# Reshaping a nanobody against a DUF2188 protein

The starting design is a 123-residue nanobody modelled against the edge of a beta strand in its target, a DUF2188 domain-containing protein from Microbacteriaceae. Every structure and binding outcome here is computed, not measured.

Target: MADGDVETMDKDGQWVNRVIGEPERSRSYSSRAEAIEAGSALAAELGTTHTVIEATPTGDITDPGV

Starting nanobody: DVQLVESGGGLVQPGGSLRLSCAASGRTISTYLMGWFRQAPGKEREFIGAINSSGSTQYYALSEKGRFTISRDNSKNTLYLQMNSLRPEDTAVYYCAAGRDTIYGPDDIFEYWGQGTLVTVSS

Predicted structure:
């Protein structure tokens, strides 16, 4: 990841946004939706990329097909 | 309907890199959440990552953090997966998928799937 990129991840029951290369800009949120929205907005302000890390990546609830 | 065709799979040695492509047709993918999944023989399908419609937000499984990069080129109607530092356990059929939600969540349903491309990582 490059300096200024924003990373959102669940850490110890809180959702944390951090800015690569600027650790003092980290912010914590109690909800995933709030953290993702804030992280997306911050990355847009900085002109960088927003990345979300899924500790339990279970978004596949269907098999291929109908 | 959206048709998705993966390509770029093959045999690669451990530690190697490979870039997969997913060419879409039928509709533009510019409004779709796009994702990559994989399935190794005898195992359940596994989420790798996703990317929102504009490409501004990328999602990754924690297990793949730092090794894989998802990107999209909406002008070419194509999704990409760059895989680095490959390991034998990365051997699987890799699938791209499309869903209408713009934010990936745990209950998201991907409506369209490709046929898959085989990646084999072996010395």

Numbering runs sequentially along each chain, without an antibody scheme. Binder residues Ser56 to Leu62, spanning part of the CDR2 loop and the framework beyond, pair backbone to backbone with target His50 to Glu54. In the CDR3 loop, binder Tyr104 meets target Arg32 and Glu54, while binder Ile109 rests on Thr62 in the target's tail. Framework residues Arg45 and Lys65 form salt bridges with target Asp60 and Glu7, respectively. Each mutant is built on the best design so far and compared with it.

## The paired strand and its surroundings

The first mutant is Leu33Ile+Thr57Ser+Gln58Thr. Binder Leu33 has no steady contact, Thr57 packs against and hydrogen-bonds to target His50, and Gln58 pairs with the backbone of target His50 and Val52. If these mutations are introduced, the predicted verdict is severe impairment. No reliable pose emerges. Losing threonine's methyl group may loosen the strand, but the three effects cannot be separated.

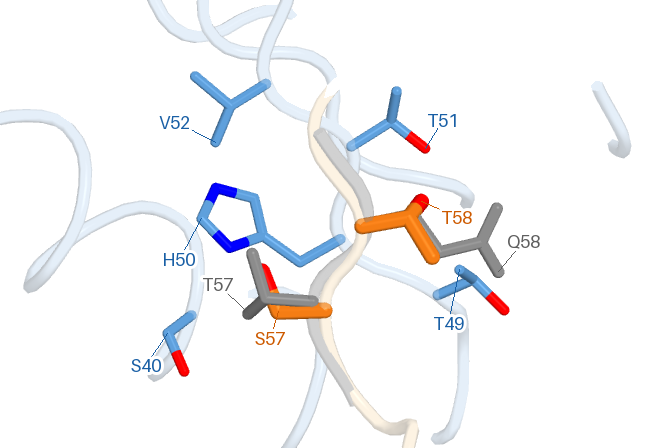
Gln58Thr and Thr57Ser overlaid on the earlier pose, with old side chains gray, new ones orange, and target residues, including His50 and Val52, blue. In every panel, a dashed line is a polar contact in that particular model; the text follows the consensus of the predictions, so the two can differ.

In Tyr59Asn+Asp108Ile, the binder's original tyrosine lies against target Val52 and its aspartate grazes target Gly59. The predicted effect is much weaker binding. The binder can no longer be placed with confidence, perhaps because small, polar asparagine cannot cover a valine as an aromatic ring does.

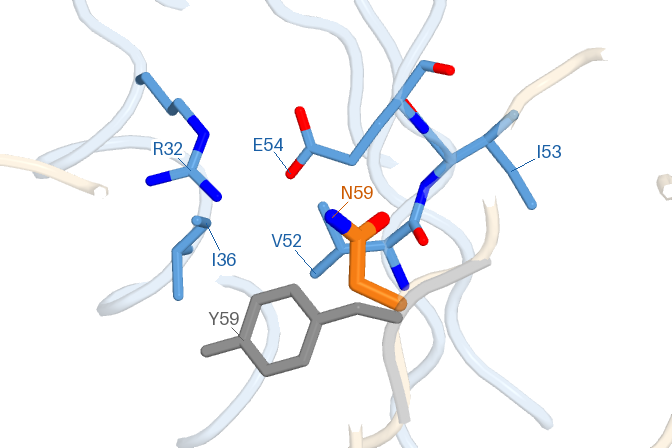
Tyr59Asn overlaid near target Ile36, Val52 and Glu54.

Thr57Ser+Asp108Tyr again alters the binder residues beside target His50 and Gly59. Carrying it, the nanobody is expected to be a far weaker binder than the starting design. Its position becomes uncertain. Thr57Ser is a recurring suspect, although the bulky new tyrosine could also be responsible.

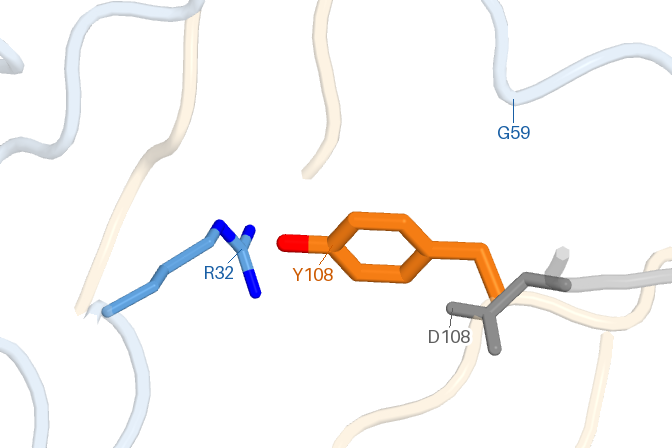
Asp108Tyr overlaid near target Arg32 and Gly59.

Gln58Pro+Tyr104Ser changes a strand-pairing residue and the tyrosine that lies on target Glu54 and has a backbone hydrogen bond with target Arg32. With this pair, the computed verdict is a large loss of binding. No dependable complex results. Proline lacks the amide hydrogen used in strand pairing, a plausible cause, and serine also gives up the ring's packing surface.

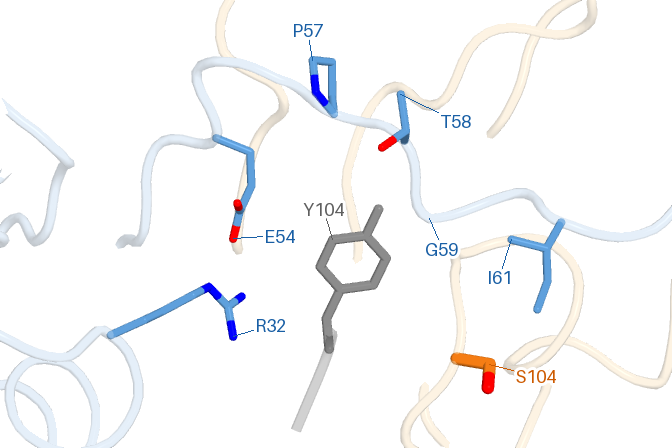
Tyr104Ser overlaid near target Arg32, Glu54 and Pro57.

Gln58Thr+Arg100Glu+Asp107Val combines the same strand position with two CDR3 residues that lack lasting target contacts. The expected effect is that binding gets far weaker. The pose is unresolved, so contacts offer no explanation. Threonine generally suits strands, but that does not suffice in this combination.

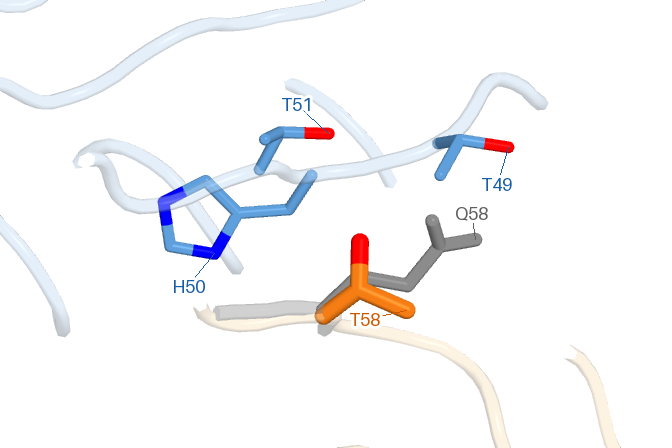
Gln58Thr overlaid near target Thr49, His50 and Thr51.

Ser56Gln+Gln58Ser replaces two binder residues that both bond to the backbone of target His50. So altered, the nanobody is predicted to bind much more weakly. It finds no convincing placement. Both new residues could make the same backbone bonds, which suggests that side chains matter here too.

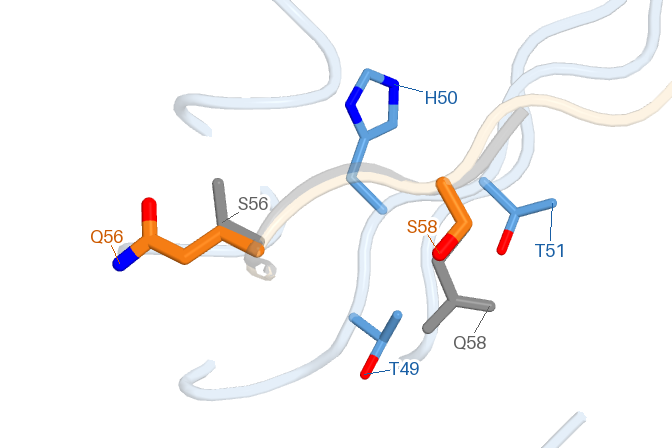
Ser56Gln and Gln58Ser overlaid near target Thr49 to Thr51.

## CDR3, the target helix and the neighbouring strand

In Asp107Arg+Phe110Tyr, binder Asp107 starts without a steady partner and Phe110 only brushes target Thr62. If both are mutated, the predicted verdict is improvement, and this becomes the best design so far. The pose shifts: binder Arg107 forms a salt bridge with target Glu54 and lies against target Arg32 despite their like charges. Binder Tyr110 skims target Ile61 and Pro64, and binder Ile103 settles on Ala33 in the target helix. The salt bridge and helix contact may account for the gain.

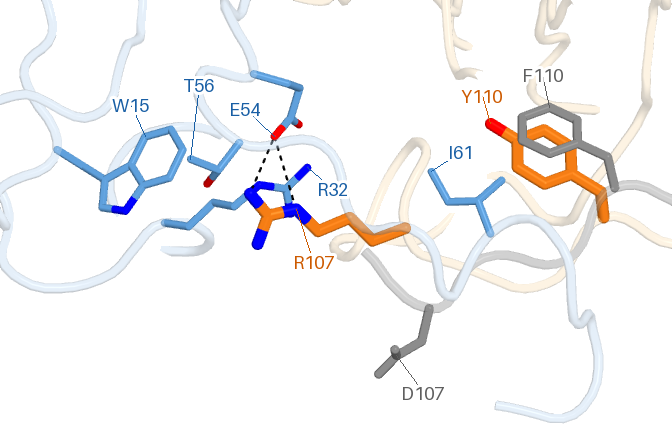
Asp107Arg and Phe110Tyr with target Arg32, Glu54 and Ile61.

On this new background, Tyr59Asp+Arg107Ser replaces the ring on target Val52 and the arginine paired with target Glu54. The expected effect is a steep drop in binding. No trustworthy pose remains. Putting a charge beside valine and removing a salt bridge could each be costly.

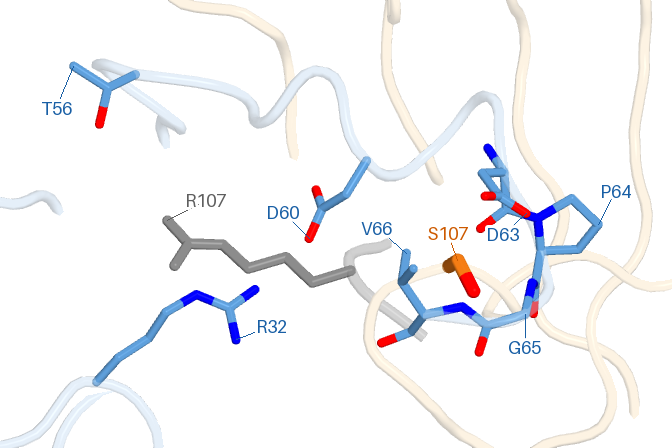
Arg107Ser overlaid near target Arg32, Thr56 and Asp60.

Gln58Pro+Ile103Gly changes the binder's paired strand and its contact with target Ala33. This mutant is predicted to be far weaker than the best design so far. Its placement is unreliable. Proline may again interrupt the pairing, while glycine leaves no side chain to meet the helix.

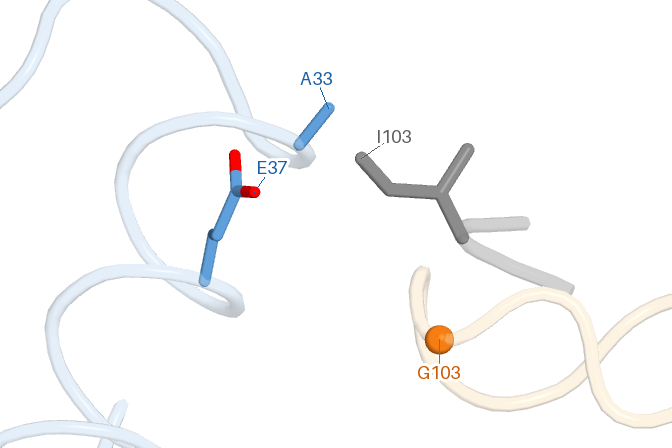
Ile103Gly overlaid near target Ala33 and Glu37.

Thr57Gln+Tyr59Leu exchanges the side chains resting on target His50 and Val52. With these introduced, the modelled verdict is heavy impairment. There is no clear pose to inspect. Leucine stays hydrophobic and glutamine can still hydrogen-bond, so shape may matter as much as chemical class.

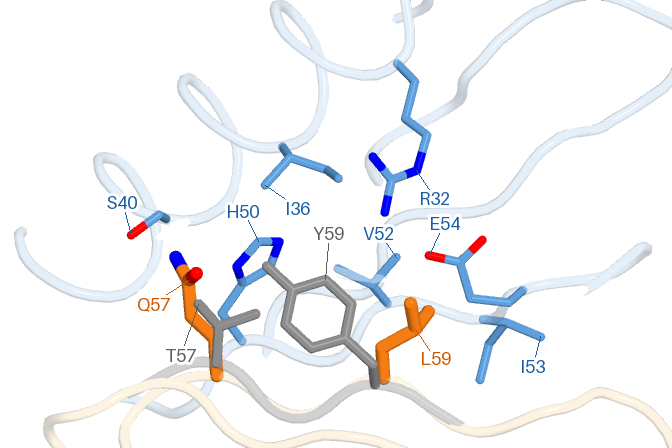
Thr57Gln and Tyr59Leu overlaid near target Ile36, His50 and Val52.

Ser56Met+Gln58Tyr+Ile103Arg enlarges two residues paired with the target strand and the one on target Ala33. Binding is expected to get much weaker. The complex is poorly defined. Crowding is possible, but cannot be traced to any one mutation.

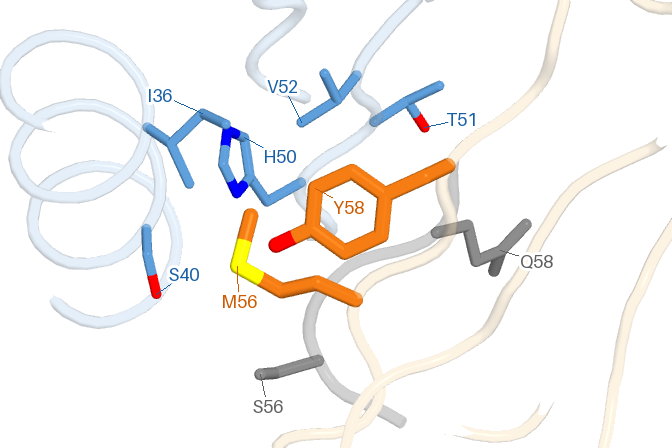
Ser56Met and Gln58Tyr overlaid near target Ser40, His50 and Val52.

In Ser56Ala+Pro106Ala, the binder's serine bonds to the backbone of target His50 and its proline sits against target Glu54. Carrying both alanines, the nanobody is predicted to bind about as well as the best design so far, which is retained. Each alanine preserves the earlier contact, suggesting that neither the serine hydroxyl nor the proline ring is essential.

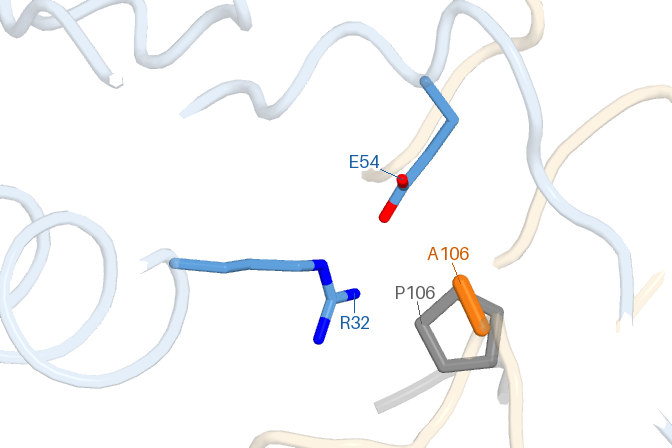
Pro106Ala with target Arg32 and Glu54.

Ile103Leu+Ile109Leu alters the binder residue on target Ala33 and one that now lightly touches target Pro64. If the leucines are introduced, the predicted verdict is impairment. Binder Leu103 only grazes target Ala33 and Ile36, and Leu109 just reaches target Ile61. Moving the side chain's branch point may spoil the fit against the helix.

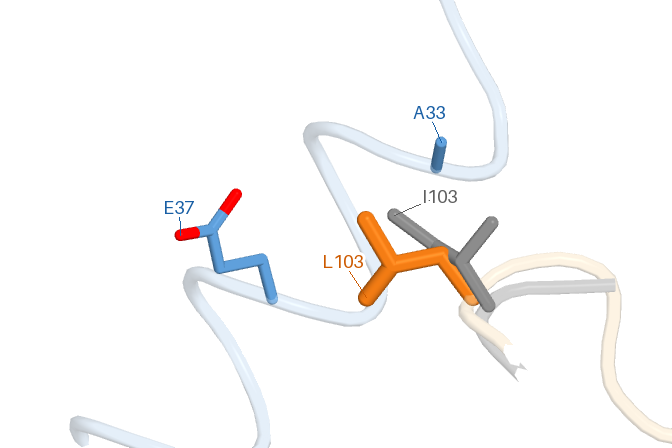
Ile103Leu with target Ala33 and Glu37.

Ser56Thr+Thr57Leu+Ile103Val changes two partners of target His50 and the partner of target Ala33. The expected effect is weaker binding. Binder Thr56 keeps the backbone pairing, but Leu57 meets the histidine without a hydrogen bond, and Val103 trades its packing for a backbone hydrogen bond with target Arg32. Binder Trp113 replaces Phe47 against target Ile61. The missing hydroxyl at 57 and reduced helix packing are both plausible costs.

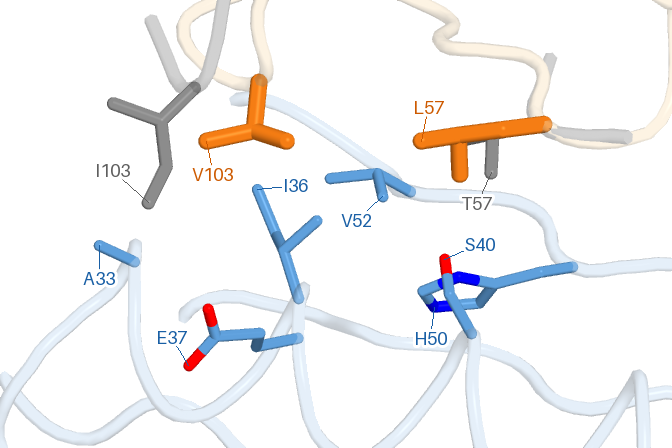
Thr57Leu and Ile103Val with target Ala33, Ile36 and His50.

Pro106Asp+Ile109Lys puts charges where the binder leans on target Glu54 and brushes target Pro64. Carrying them, it is predicted to be a weaker binder. Neither new residue holds a contact, and the pose shifts, taking binder Phe47 off target Glu54 and Ile61, and binder Ile103 off target Ala33. Since alanine appears tolerated at 106, repulsion between aspartate and target Glu54 is a reasonable guess, though lysine may contribute.

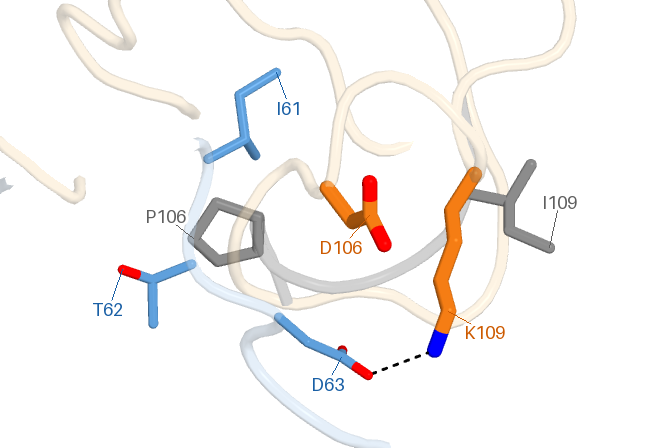
Pro106Asp and Ile109Lys near target Ile61 to Asp63, with the old binder laid onto the new pose.

## The strand edge and the target's tail

Thr57Ser+Tyr59Trp shrinks the side chain on target His50 and enlarges the ring on target Val52. With both in place, the computed verdict is severe impairment. No credible pose is found. Even conservative exchanges seem to disturb this pair of positions, although either could be the cause.

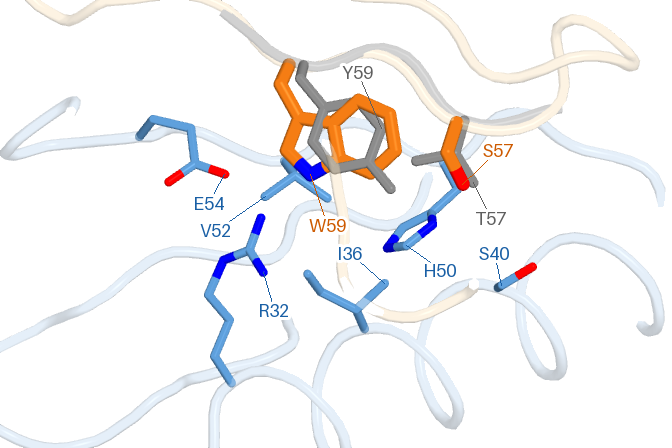
Thr57Ser and Tyr59Trp overlaid near target Ile36, His50 and Val52.

Ser56Gln+Gln58Ile+Gly105Arg changes two residues paired with the target strand and a glycine with no stable contact. The predicted effect is stronger binding, and all three are carried forward. The pairing survives, while binder Gln56 also packs against target Ala44 and hydrogen-bonds to the backbone of target Thr48. Binder Arg105 touches target Ile61 and takes over from binder Arg107 both the salt bridge to target Glu54 and the like-charge contact with target Arg32.

Glutamine's longer reach may help, but it does not rescue the earlier Ser56Gln+Gln58Ser, so its companions appear to matter. Isoleucine may steady the strand, though its contacts show nothing new.

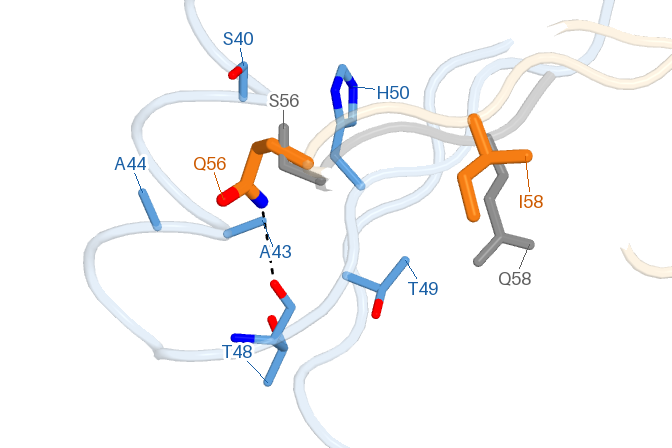
Ser56Gln and Gln58Ile with target Ala44, Thr48 and His50.

Ile58Arg+Asp108Gly replaces the isoleucine paired with target His50 and Val52 and an aspartate now skimming target Thr62. This mutant is expected to be a far weaker binder than the best design so far. Binder Arg58 keeps the pairing and Gly108 gains a backbone bond to target Asp63, but binder Arg105 loses its salt bridge to target Glu54, along with its closeness to the charge of target Arg32. The lost bridge or a floppier CDR3 may matter, though the contacts hardly explain so large a drop.

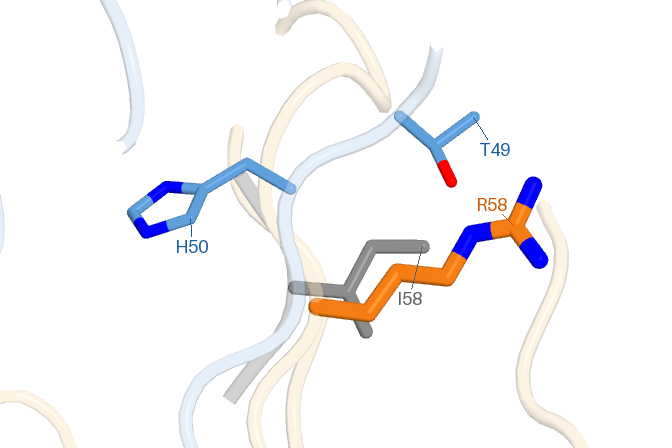
Ile58Arg with target Thr49 and His50.

In Arg105Asn+Tyr110Trp, the binder's arginine bridges to target Glu54 and lies against target Arg32 and Ile61, while its tyrosine just reaches that isoleucine. If these mutations are introduced, the predicted verdict is improvement, and both are kept. Binder Asn105 rests on target Asp60, and Trp110 packs against target Ile61 and hydrogen-bonds to its backbone. In the framework, Phe37 and Arg45 gain contact with target Pro64, and Phe47 with target Thr62. A broader hold on the tail, with less repulsion from target Arg32, may outweigh the lost salt bridge.

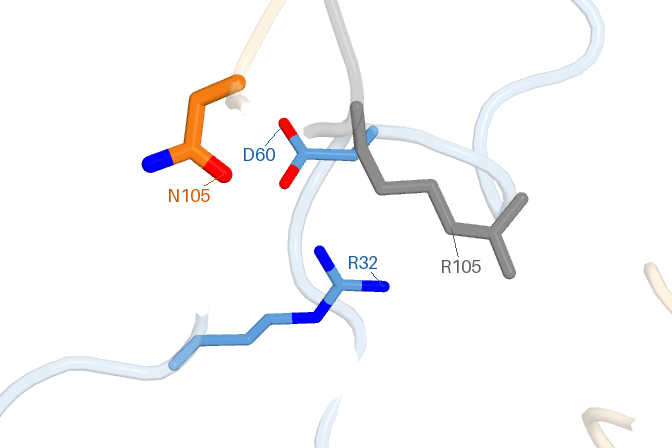
Arg105Asn near target Arg32 and Asp60, with the old binder laid onto the new pose.

## The whole interface

The best design overall carries Ser56Gln+Gln58Ile+Gly105Asn+Asp107Arg+Phe110Trp. It is predicted to bind far better than the starting design, with moderate confidence in the modelled interface.

Final nanobody: DVQLVESGGGLVQPGGSLRLSCAASGRTISTYLMGWFRQAPGKEREFIGAINSSGQTIYYALSEKGRFTISRDNSKNTLYLQMNSLRPEDTAVYYCAAGRDTIYNPRDIWEYWGQGTLVTVSS

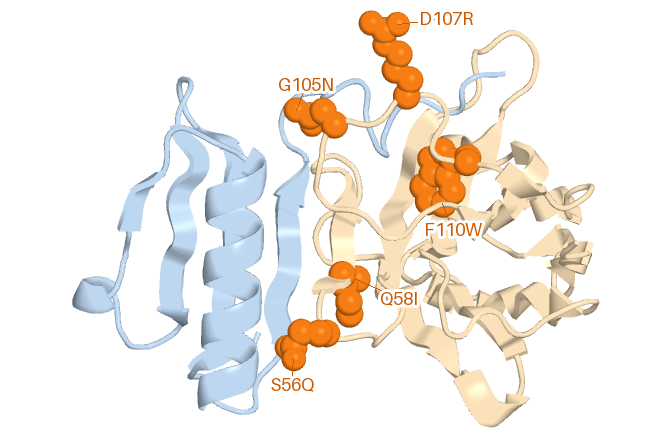
The final complex, with the target pale blue, the binder pale orange, and side chains that differ from the start as orange spheres.

The predictions favor a binder that pairs with the target strand from His50 to Glu54 while also covering the helix and tail. Because mutations always come in groups, preferences at single positions remain inferences. Along the binder strand, the predictions favor Thr57 for packing and hydrogen bonding at target His50, Tyr59 over target Val52, and the unchanged packing of Tyr60 and Leu62. Glutamine at 56, long enough to reach target Ala44 and Thr48, fares well alongside hydrophobic isoleucine at 58.

In CDR3, they favor Ile103 against the target helix, beside Tyr104, which now hydrogen-bonds to target Glu37. Neutral Asn105 and the large, hydrogen-bond-donating ring of Trp110 suit the target's tail, supported by binder Leu33, Phe37, Arg45, Phe47 and Trp113. A salt bridge to target Glu54 appears dispensable once that packing is present.

The predictions argue against replacing binder Thr57, Tyr59 or Ile103, even with close relatives, against proline in the paired strand, and against adding charges at binder positions 106 and 109 together. Position 58 also calls for caution: its modelled contacts run through the backbone, yet every tested replacement except isoleucine belongs to a mutant with much weaker predicted binding.